Client: An isoleucine juts from a helix of my target, the Bet v I/Major latex protein domain-containing protein from Rhamnella rubrinervis. How does my nanobody sit around it?

The target is: MGVSTYEYDVPTKVSPDKLFRGLVLNSSAVFPEVYPQVYKKLENISGDGGPGTIKKAHLAGGHQVNHIEELDTDKLEFGYTIVEGDVLQSGVEKIYNHIKIVEGPDGGSVIKNTAKYFTEDGLEFKEDETRNYAIASTDKYTGLYKAVENYLLENPHLYN

The starting nanobody is: QVQLVESGGGLVQPGGSLRLSCAASGFTFDDDYMTWVRQAPGKGPEWIATILPSGAMVYDDSTKGRFTISRDNAKNTLYLQMTSLKPEDTALYYCAKSSRGGFGSGSIKYDYRGPGTQVTVSS

Predicted starting complex, target first:
């Protein structure tokens, strides 16, 4: 099984704690509200949101099933593995995503993302394809993060 | 009409630093994905990092912590800050642009690339 790792940073103007509460802890309420063209519903198939939780995202064009690996409200870290969904294409068996929210300039934050693409044996030569997919996925996640950012800025009393 | 011109390469000792620049013209710089790629003799092209129009920066794991991509939209200039340079970093470094949607499934599609700037890391 091959592993390709990509990292990306997304700056926001929202404080780290508020962003973590909106983006991670309250995602089931926030995502369908701010990004309804993609997210229809998020639900816990089992678990309460912490490690071991199985979460299903009902999307406009399909679904995604995530296994929650880490949730640390003190360190502002969240990790999950995508185990089902259309994002698992062309020999990608699973994708592990980890975010950590840290303080950015001027009272904002930086979302630090790591994505690990786990591929079938014999796909190591296809690195260009997983990289392109990772960059395209980064574009989509950045759009979601900016939608959440705008929502929190427009509603400064939410999730304080 | 599209031009990408790299500069800042040269001979540097191991452990040293360089900042590469890529001056862009002939397109709307702010709207495009900008990428650094390197190619060592006898090897295929190696993607280093991409910066998105949103400002998001995507890096390959192998140069994490040593190389930083950035852009200055006011100057239409892309940068690669390199530190802790090693002999294996010796390569031709070039920038490339991609329009929105250039990163779909399959191979990377660059609209245009520059001629590159040589970086040689040797004692």
């Amino acid at each position: 099984m091959g592993v390709s790792t990509y990292e990306y940073d997304v700056p926001t103007k929202v404080s780290p704690d508020k962003l973590f509460r909106g983006l991670v802890l309250n995602s089931s309420a926030v995502f369908p509200e701010v990004y309804p063209q993609v997210y229809k519903k998020l639900e816990n198939i089992s678990g309460d949101g912490g490690p071991g939780t199985i979460k299903k995202a009902h999307l406009a064009g399909g679904h995604q099933v995530n296994h929650i690996e880490e949730l640390d409200t003190d360190k502002l870290e969240f990790g999950y593995t995508i185990v089902e969904g259309d994002v698992l294409q062309s020999g990608v068996e699973k994708i592990y995503n980890h975010i950590k929210i840290v303080e950015g300039p001027d009272g904002g934050s930086v979302i630090k993302n790591t994505a690990k693409y786990f591929t079938e044996d014999g796909l190591e030569f296809k690195e260009d394809e997983t990289r392109n997919y990772a960059i395209a996925s980064t574009d989509k996640y950045t759009g979601l993060y900016k939608a959440v950012e705008n929502y929190l800025l427009e509603n400064p009393h939410l999730y304080n | 009409q599209v031009q990408l011109v790299e500069s800042g390469g040269g001979l540097v000792q191991p452990g040293g630093s360089l900042r590469l620049s890529c001056a862009a013209s002939g397109f709307t710089f702010d709207d495009d994905y900008m990428t650094w790629v390197r190619q060592a003799p006898g090897k295929g092209p190696e993607w280093i990092a991409t910066i998105l129009p949103s400002g998001a920066m995507v890096y390959d794991d192998s140069t994490k912590g040593r190389f930083t991509i950035s852009r200055d939209n006011a100057k239409n200039t892309l940068y690669l800050q390199m530190t802790s340079l090693k002999p294996e970093d010796t390569a031709l470094y070039y920038c490339a642009k991609s329009s929105r949607g250039g990163f779909g499934s399959g191979s990377i599609k660059y609209d245009y690339r520059g001629p590159g700037t040589q970086v040689t890391v040797s004692s």

Consultant: All structures and binding effects here are inferred by computation, not observed. Numbering is sequential along each chain, with no antibody scheme.

That residue is target Ile135, and the binder's Trp47, Thr50, Val58 and Phe103 rest against it. Along the same helix, target Asp139 hydrogen-bonds to Tyr33 in CDR1, and target Asn132 to the CDR3 backbone. Nearby, the CDR2 backbone pairs with a target strand at Glu7 and Asp9.

Client: What happens with Val58Glu/Ile108Asn in the binder?

Consultant: Predicted binding is far weaker. Val58 in CDR2 nestles among target Tyr8, Ile135 and Thr138, while Ile108 in CDR3 leans on target Arg131 and Asn132. The variant has no reliable placement. Burying a carboxylate is probably costly, but either substitution could be responsible.

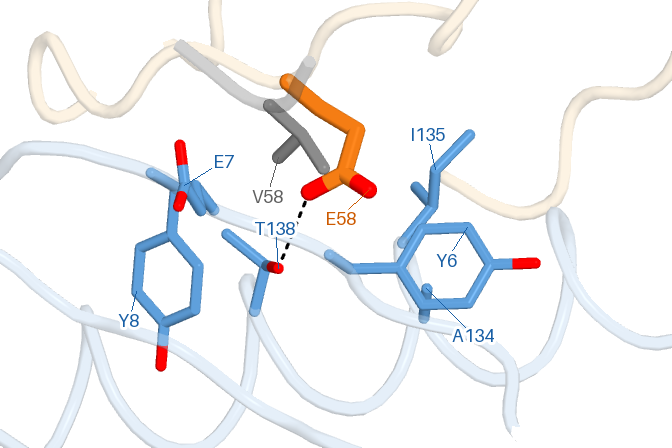
Val58Glu near target Tyr8, Ile135 and Thr138, with the old side chain gray, the new one orange and target residues blue. These views use one predicted model apiece and draw its polar contacts as dashes; the text counts only contacts that most of the models share.

Client: And Ala56Asn/Val58Lys?

Consultant: That is far inferior to the start by the score. Ala56 in CDR2 only grazes target Asp9, Val10, Thr138 and Thr142, and the new complex cannot be modelled with confidence. Both charges at binder position 58 now accompany a large loss, suggesting a nonpolar niche, though neither comes alone.

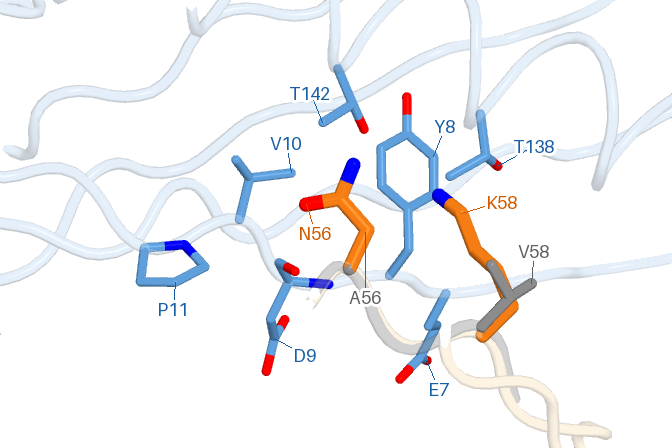
Ala56Asn/Val58Lys laid onto the earlier pose, near target Tyr8, Asp9, Thr138 and Thr142.

Client: How does Leu52His/Gly106Ser fare?

Consultant: It is predicted to be severely damaging. Leu52 in CDR2 lies against target Thr138 and Asp139, and the backbone of Gly106 in CDR3 bonds to target Asn132. No dependable pose emerges afterwards. A polar ring may fit poorly, or serine may restrict the loop.

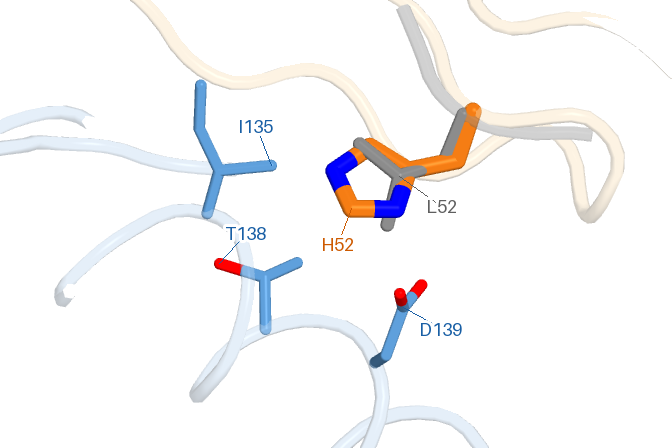
Leu52His beside target Ile135, Thr138 and Asp139.

Client: What about Thr50Met/Ile108Gln?

Consultant: Predicted binding is much weaker, so the start remains the best design so far. Thr50 in CDR2 sits against target Ile135, where methionine may be too long, and glutamine makes binder position 108 polar. Without a trustworthy pose, both explanations are tentative.

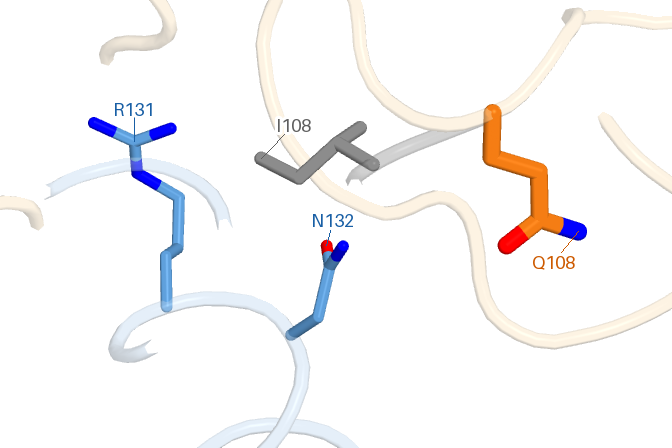
Ile108Gln beside target Arg131 and Asn132.

Client: The next step is Tyr59Lys/Phe103Val.

Consultant: This is predicted to be advantageous, and both substitutions carry forward. Lys59 in CDR2 keeps the backbone bond to target Glu7 and takes over a salt bridge to it from binder Lys64. Val103 in CDR3 still meets target Ile135. Elsewhere, binder Asp60 settles against target Tyr6, and the backbones of binder Gly104 and Ser105 bond to target Asn132. Charge pairing and a less crowded loop could both contribute.

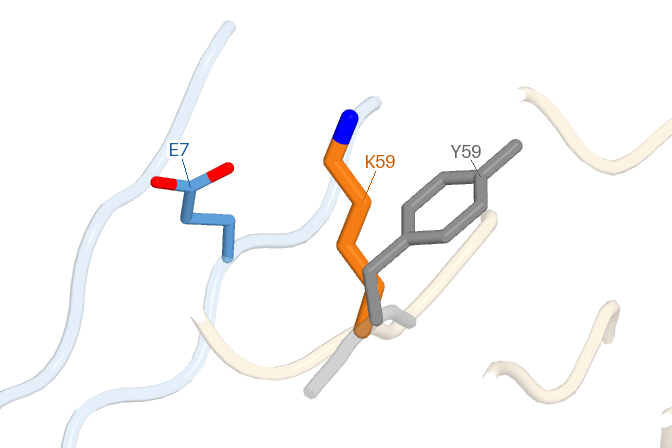
Tyr59Lys beside target Glu7.

Client: What does Lys59Tyr/Val103Arg do to that design?

Consultant: It makes predicted binding far weaker. Tyrosine keeps the backbone bond, but the salt bridge to target Glu7 returns to binder Lys64. Arg103 loses valine's hold on target Ile135, and the newly gained contacts with target Tyr6 and Asn132 disappear. Arginine plausibly suits a hydrophobic partner poorly, although the reversion may share the blame.

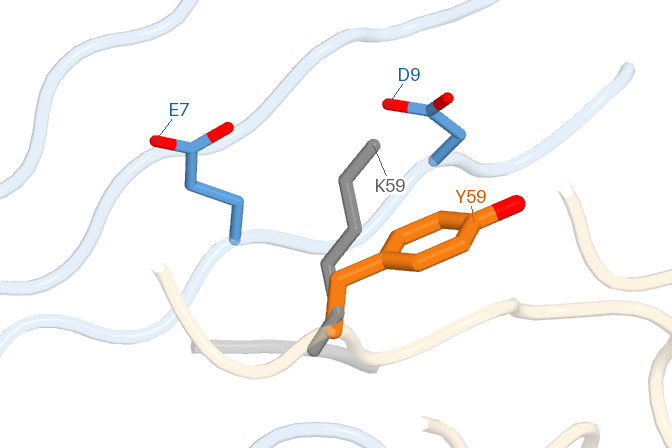
Lys59Tyr near target Glu7 and Asp9.

Client: And Ile108Thr alone?

Consultant: It is inferior by the score. In the best design so far, Ile108 just brushes target Asn132 and Ile135. Threonine finds no lasting contact, and binder Gly104 and Ser105 lose their bonds to Asn132. The larger, nonpolar isoleucine may help support CDR3, which also fits the earlier asparagine and glutamine variants.

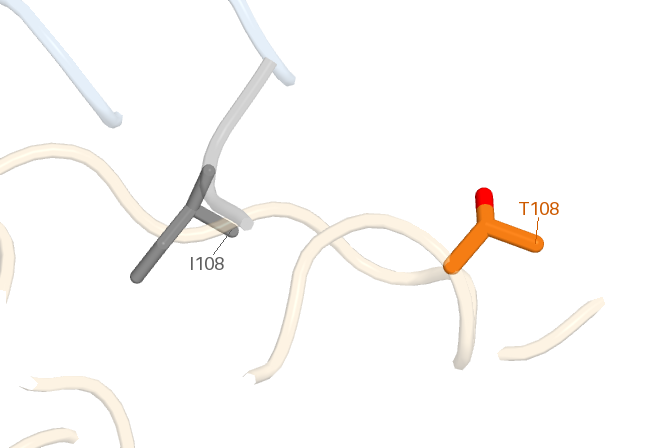
Ile108Thr, with the old binder laid onto the new pose and no target residue close enough to draw.

Client: How about Met57Phe/Ser105Met?

Consultant: The pair is predicted to be damaging. Position 57 keeps its backbone bond to target Asp9, and the new ring also rests on that residue. Position 105 keeps its backbone bond to target Asn132. These contacts do not explain the decline.

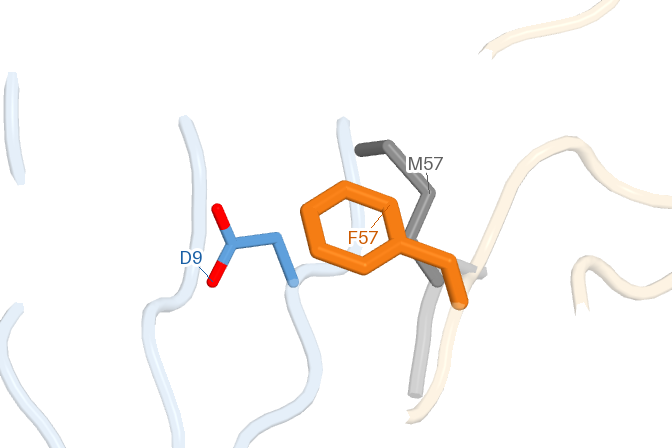
Met57Phe beside target Asp9.

Client: What comes of Gly106Glu?

Consultant: It is predicted to be tolerated, with no real change, and is not adopted. The bond to target Asn132 survives, as it uses the backbone. Binder Gly104 and Ser105 lose theirs, and binder Arg100 loses a salt bridge to target Asp139, so those contacts appear dispensable in this variant.

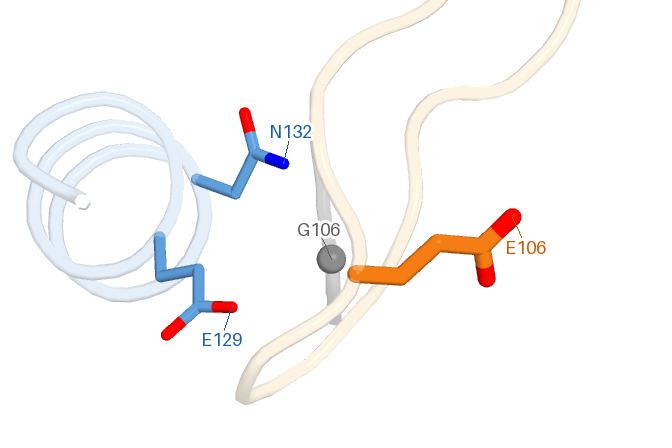
Gly106Glu near target Glu129 and Asn132.

Client: And Leu52Ile?

Consultant: It is about level by the score, so leucine stays. Isoleucine covers the same target residues, Thr138 and Asp139, as one might expect from a nonpolar side chain of equal size. The bonds from binder Gly104 and Ser105 to target Asn132 again drop out without evident cost.

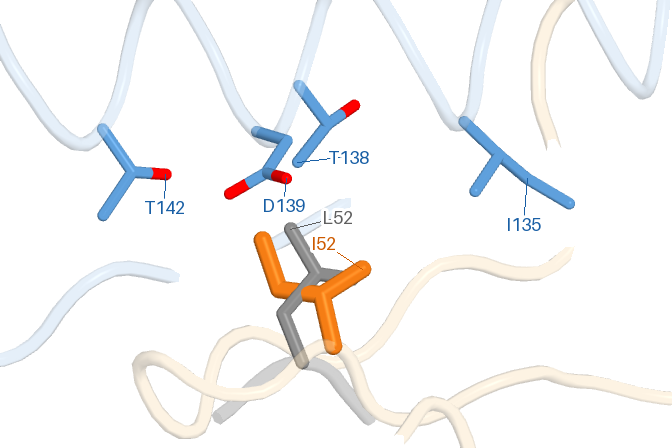
Leu52Ile near target Ile135, Thr138, Asp139 and Thr142.

Client: What does Thr50Phe give?

Consultant: Much weaker predicted binding. Threonine only skims target Ile135 in the best design so far, whereas phenylalanine presses against it. However, binder Asp60, Arg100 and Gly104 lose their respective contacts with target Tyr6, Asp139 and Asn132. I infer that the bulky ring acts as a wedge, gaining local contact at the expense of the wider fit.

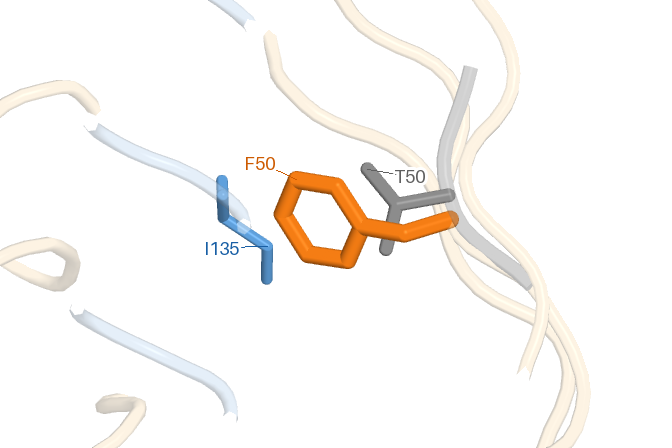
Thr50Phe beside target Ile135.

Client: Turning to CDR1, what about Tyr33Asn?

Consultant: That step is predicted to be damaging. Tyrosine lies across target Ile135 and Asp139 and hydrogen-bonds to the latter, while the shorter asparagine scarcely reaches Ile135. Binder Ile108 gains contact with the helix, but binder Val103 slips off Ile135. Losing the ring, the hydrogen bond or both could account for the result.

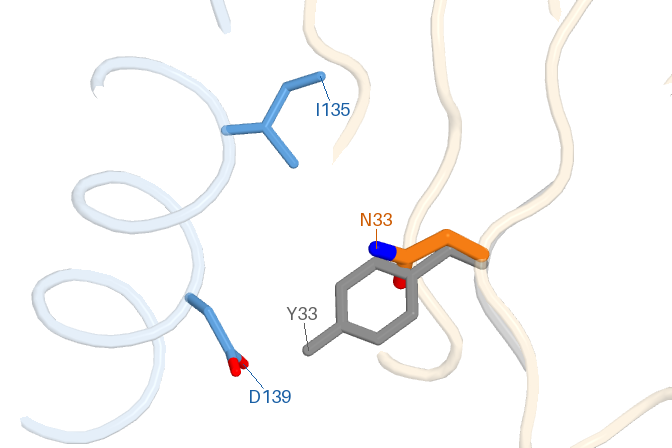
Tyr33Asn near target Ile135 and Asp139.

Client: And Thr50Arg?

Consultant: It is far inferior by the score. Threonine's light touch on target Ile135 gives way to a complex with no credible pose. Methionine, phenylalanine and arginine differ chemically but are all larger than threonine, so limited room is the simplest reading.

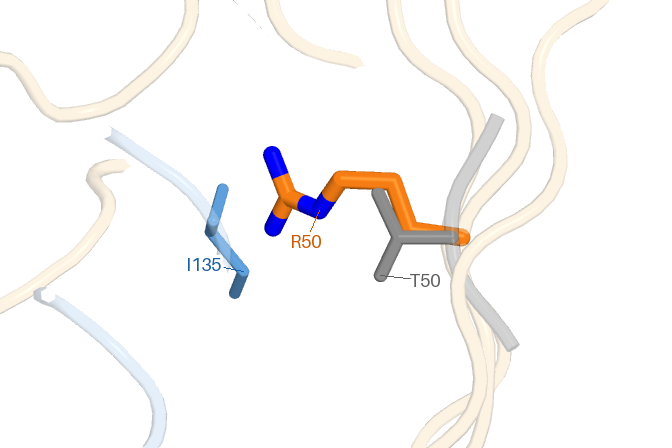
Thr50Arg beside target Ile135.

Client: How does Ser105Arg do?

Consultant: Predicted binding is stronger, and Arg105 joins Lys59 and Val103 in the best design so far. Its backbone bonds to target Asn132 just as serine's does, while binder Asp61 loses contact with target Thr5. Neither explains the gain, although a positive charge may suit a helix rich in acidic residues.

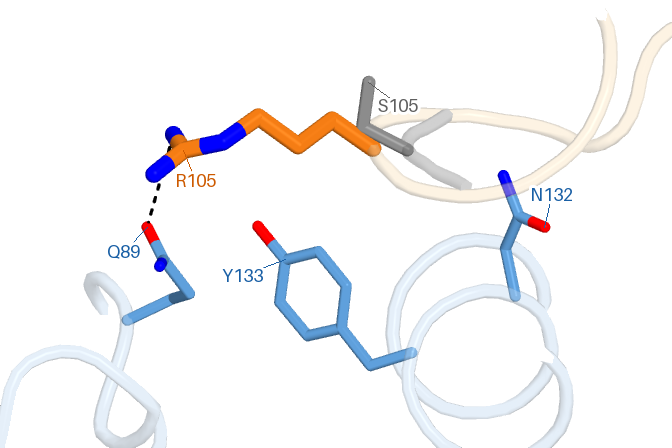
Ser105Arg near target Gln89, Asn132 and Tyr133.

Client: From there, what about Tyr33Phe/Met57Asp?

Consultant: The pair is superior by the score, and both substitutions are kept. Phe33 gives up the hydrogen bond to target Asp139 but lies against both Ile135 and Asp139. Set beside the asparagine result, this suggests that the ring matters more than the hydroxyl. Binder position 57 only grazes the target strand before and after, and binder Asp60 comes near target Glu127, a potentially repulsive pairing. Neither substitution can be credited alone.

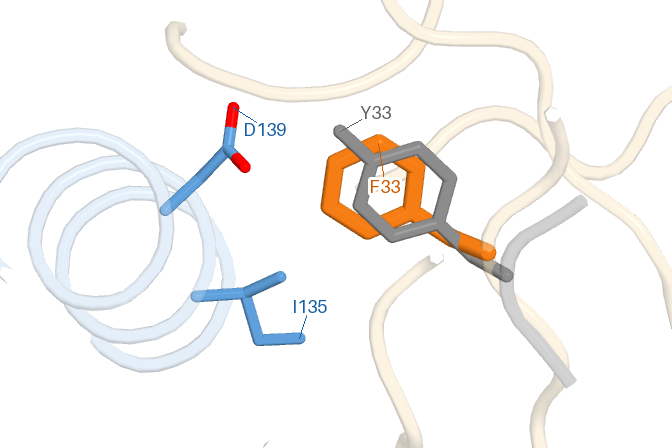
Tyr33Phe beside target Ile135 and Asp139.

Client: What happens with Val103Lys/Ser107Arg?

Consultant: Predicted binding is weaker. Val103 rests on target Ile135 and Ala136, and Ser107 in CDR3 lightly touches target Asp128, Glu129 and Asn132. Neither replacement holds a consistent contact, and binder Gly104 and Gly106 lose their bonds to Asn132. Adding positive charge near acidic residues apparently is not enough, at least when nonpolar contact is sacrificed.

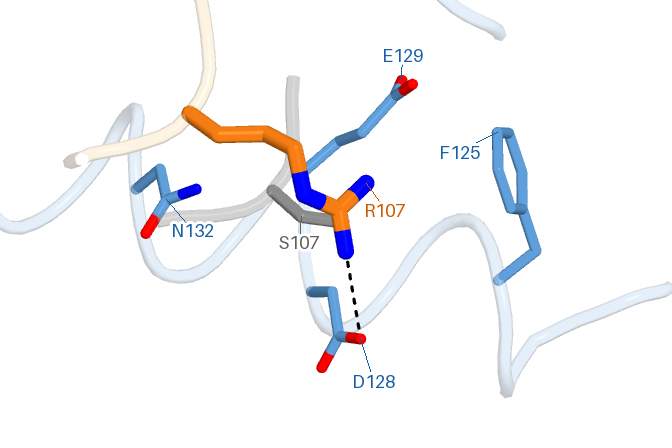
Ser107Arg near target Phe125, Asp128, Glu129 and Asn132.

Client: And Phe33Ile/Arg105Thr?

Consultant: This is predicted to be highly damaging. Phe33 covers target Ile135 and Asp139, while Arg105, in the best design so far, hydrogen-bonds to target Gln89 as well as Asn132. Neither new residue engages the target reliably, and binder Val103, Gly106 and Ile108 also lose contacts with the helix. Isoleucine probably lacks the ring's breadth and threonine the arginine's reach, but their effects cannot be separated.

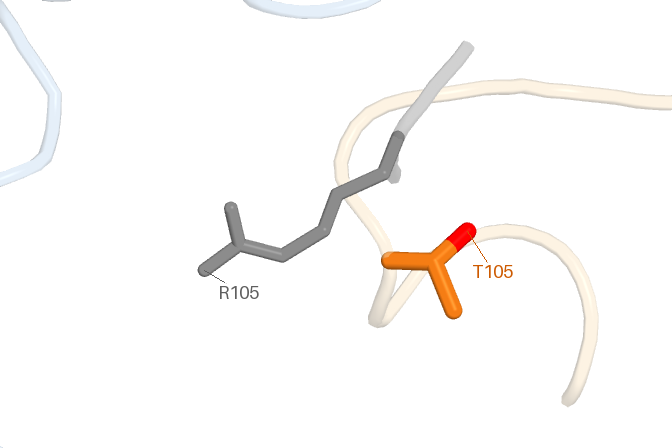
Arg105Thr, with the old binder laid onto the new pose and no target residue near enough to show.

Client: What about Val103Tyr/Gly104Ala?

Consultant: It is inferior by the score. Tyr103 still meets target Ile135 but no longer Ala136, and Ala104 lacks glycine's backbone bond to target Asn132. Binder Arg100 gains packing against target Asp139, evidently without making up the difference. The ring may crowd the loop, or alanine may disfavor a backbone shape that glycine allows.

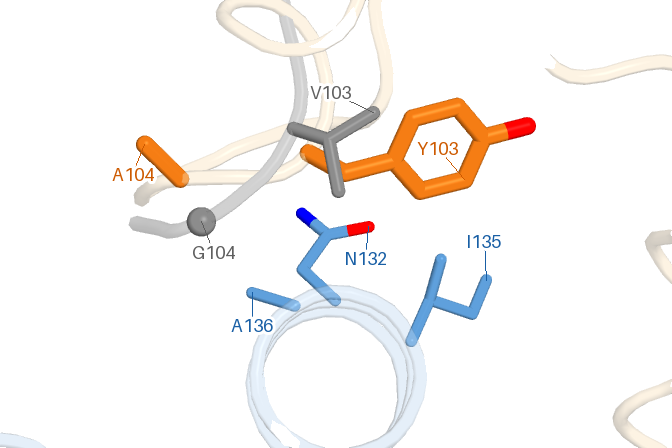
Val103Tyr/Gly104Ala near target Asn132, Ile135 and Ala136.

Client: Which design is best overall?

Consultant: The one carrying Tyr33Phe/Met57Asp/Tyr59Lys/Phe103Val/Ser105Arg. It is far superior to the start by the score, and its interface is predicted with confidence.

Its sequence is: QVQLVESGGGLVQPGGSLRLSCAASGFTFDDDFMTWVRQAPGKGPEWIATILPSGADVKDDSTKGRFTISRDNAKNTLYLQMTSLKPEDTALYYCAKSSRGGVGRGSIKYDYRGPGTQVTVSS

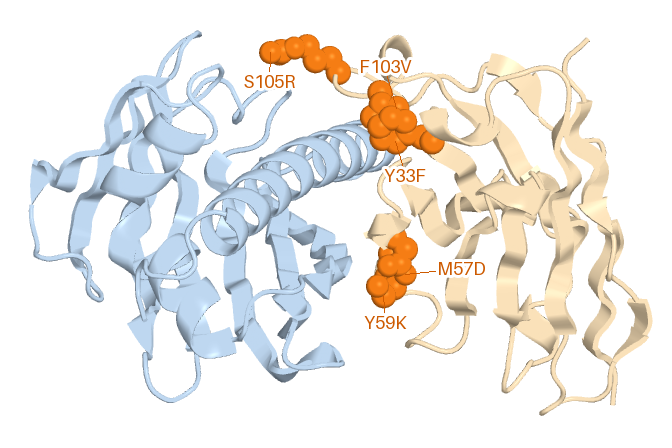
The whole final complex, with the target pale blue, the binder pale orange and the side chains that differ from the start as orange spheres.

Client: So what does this target want from a binder?

Consultant: The predictions favor a close, mostly nonpolar fit around target Ile135 and its helical neighbors. On the binder, that means an aromatic ring at 33, a small residue such as threonine at 50, leucine or isoleucine at 52, and valine at 58 and 103. The evidence for those valines comes only from paired substitutions.

Around that core, the favored design rests Trp47 on target Tyr6 and Arg131 and pairs the backbone of Lys59 with target Glu7. Its CDR3 offers backbone hydrogen bonds to target Asn132, with glycine at 104, isoleucine at 108, and an arginine at 105 that reaches target Gln89.

The predictions argue against bulk at binder position 50, loss of the ring at 33 and polar replacements at 108. More tentatively, they disfavor charged side chains at 58 or 103.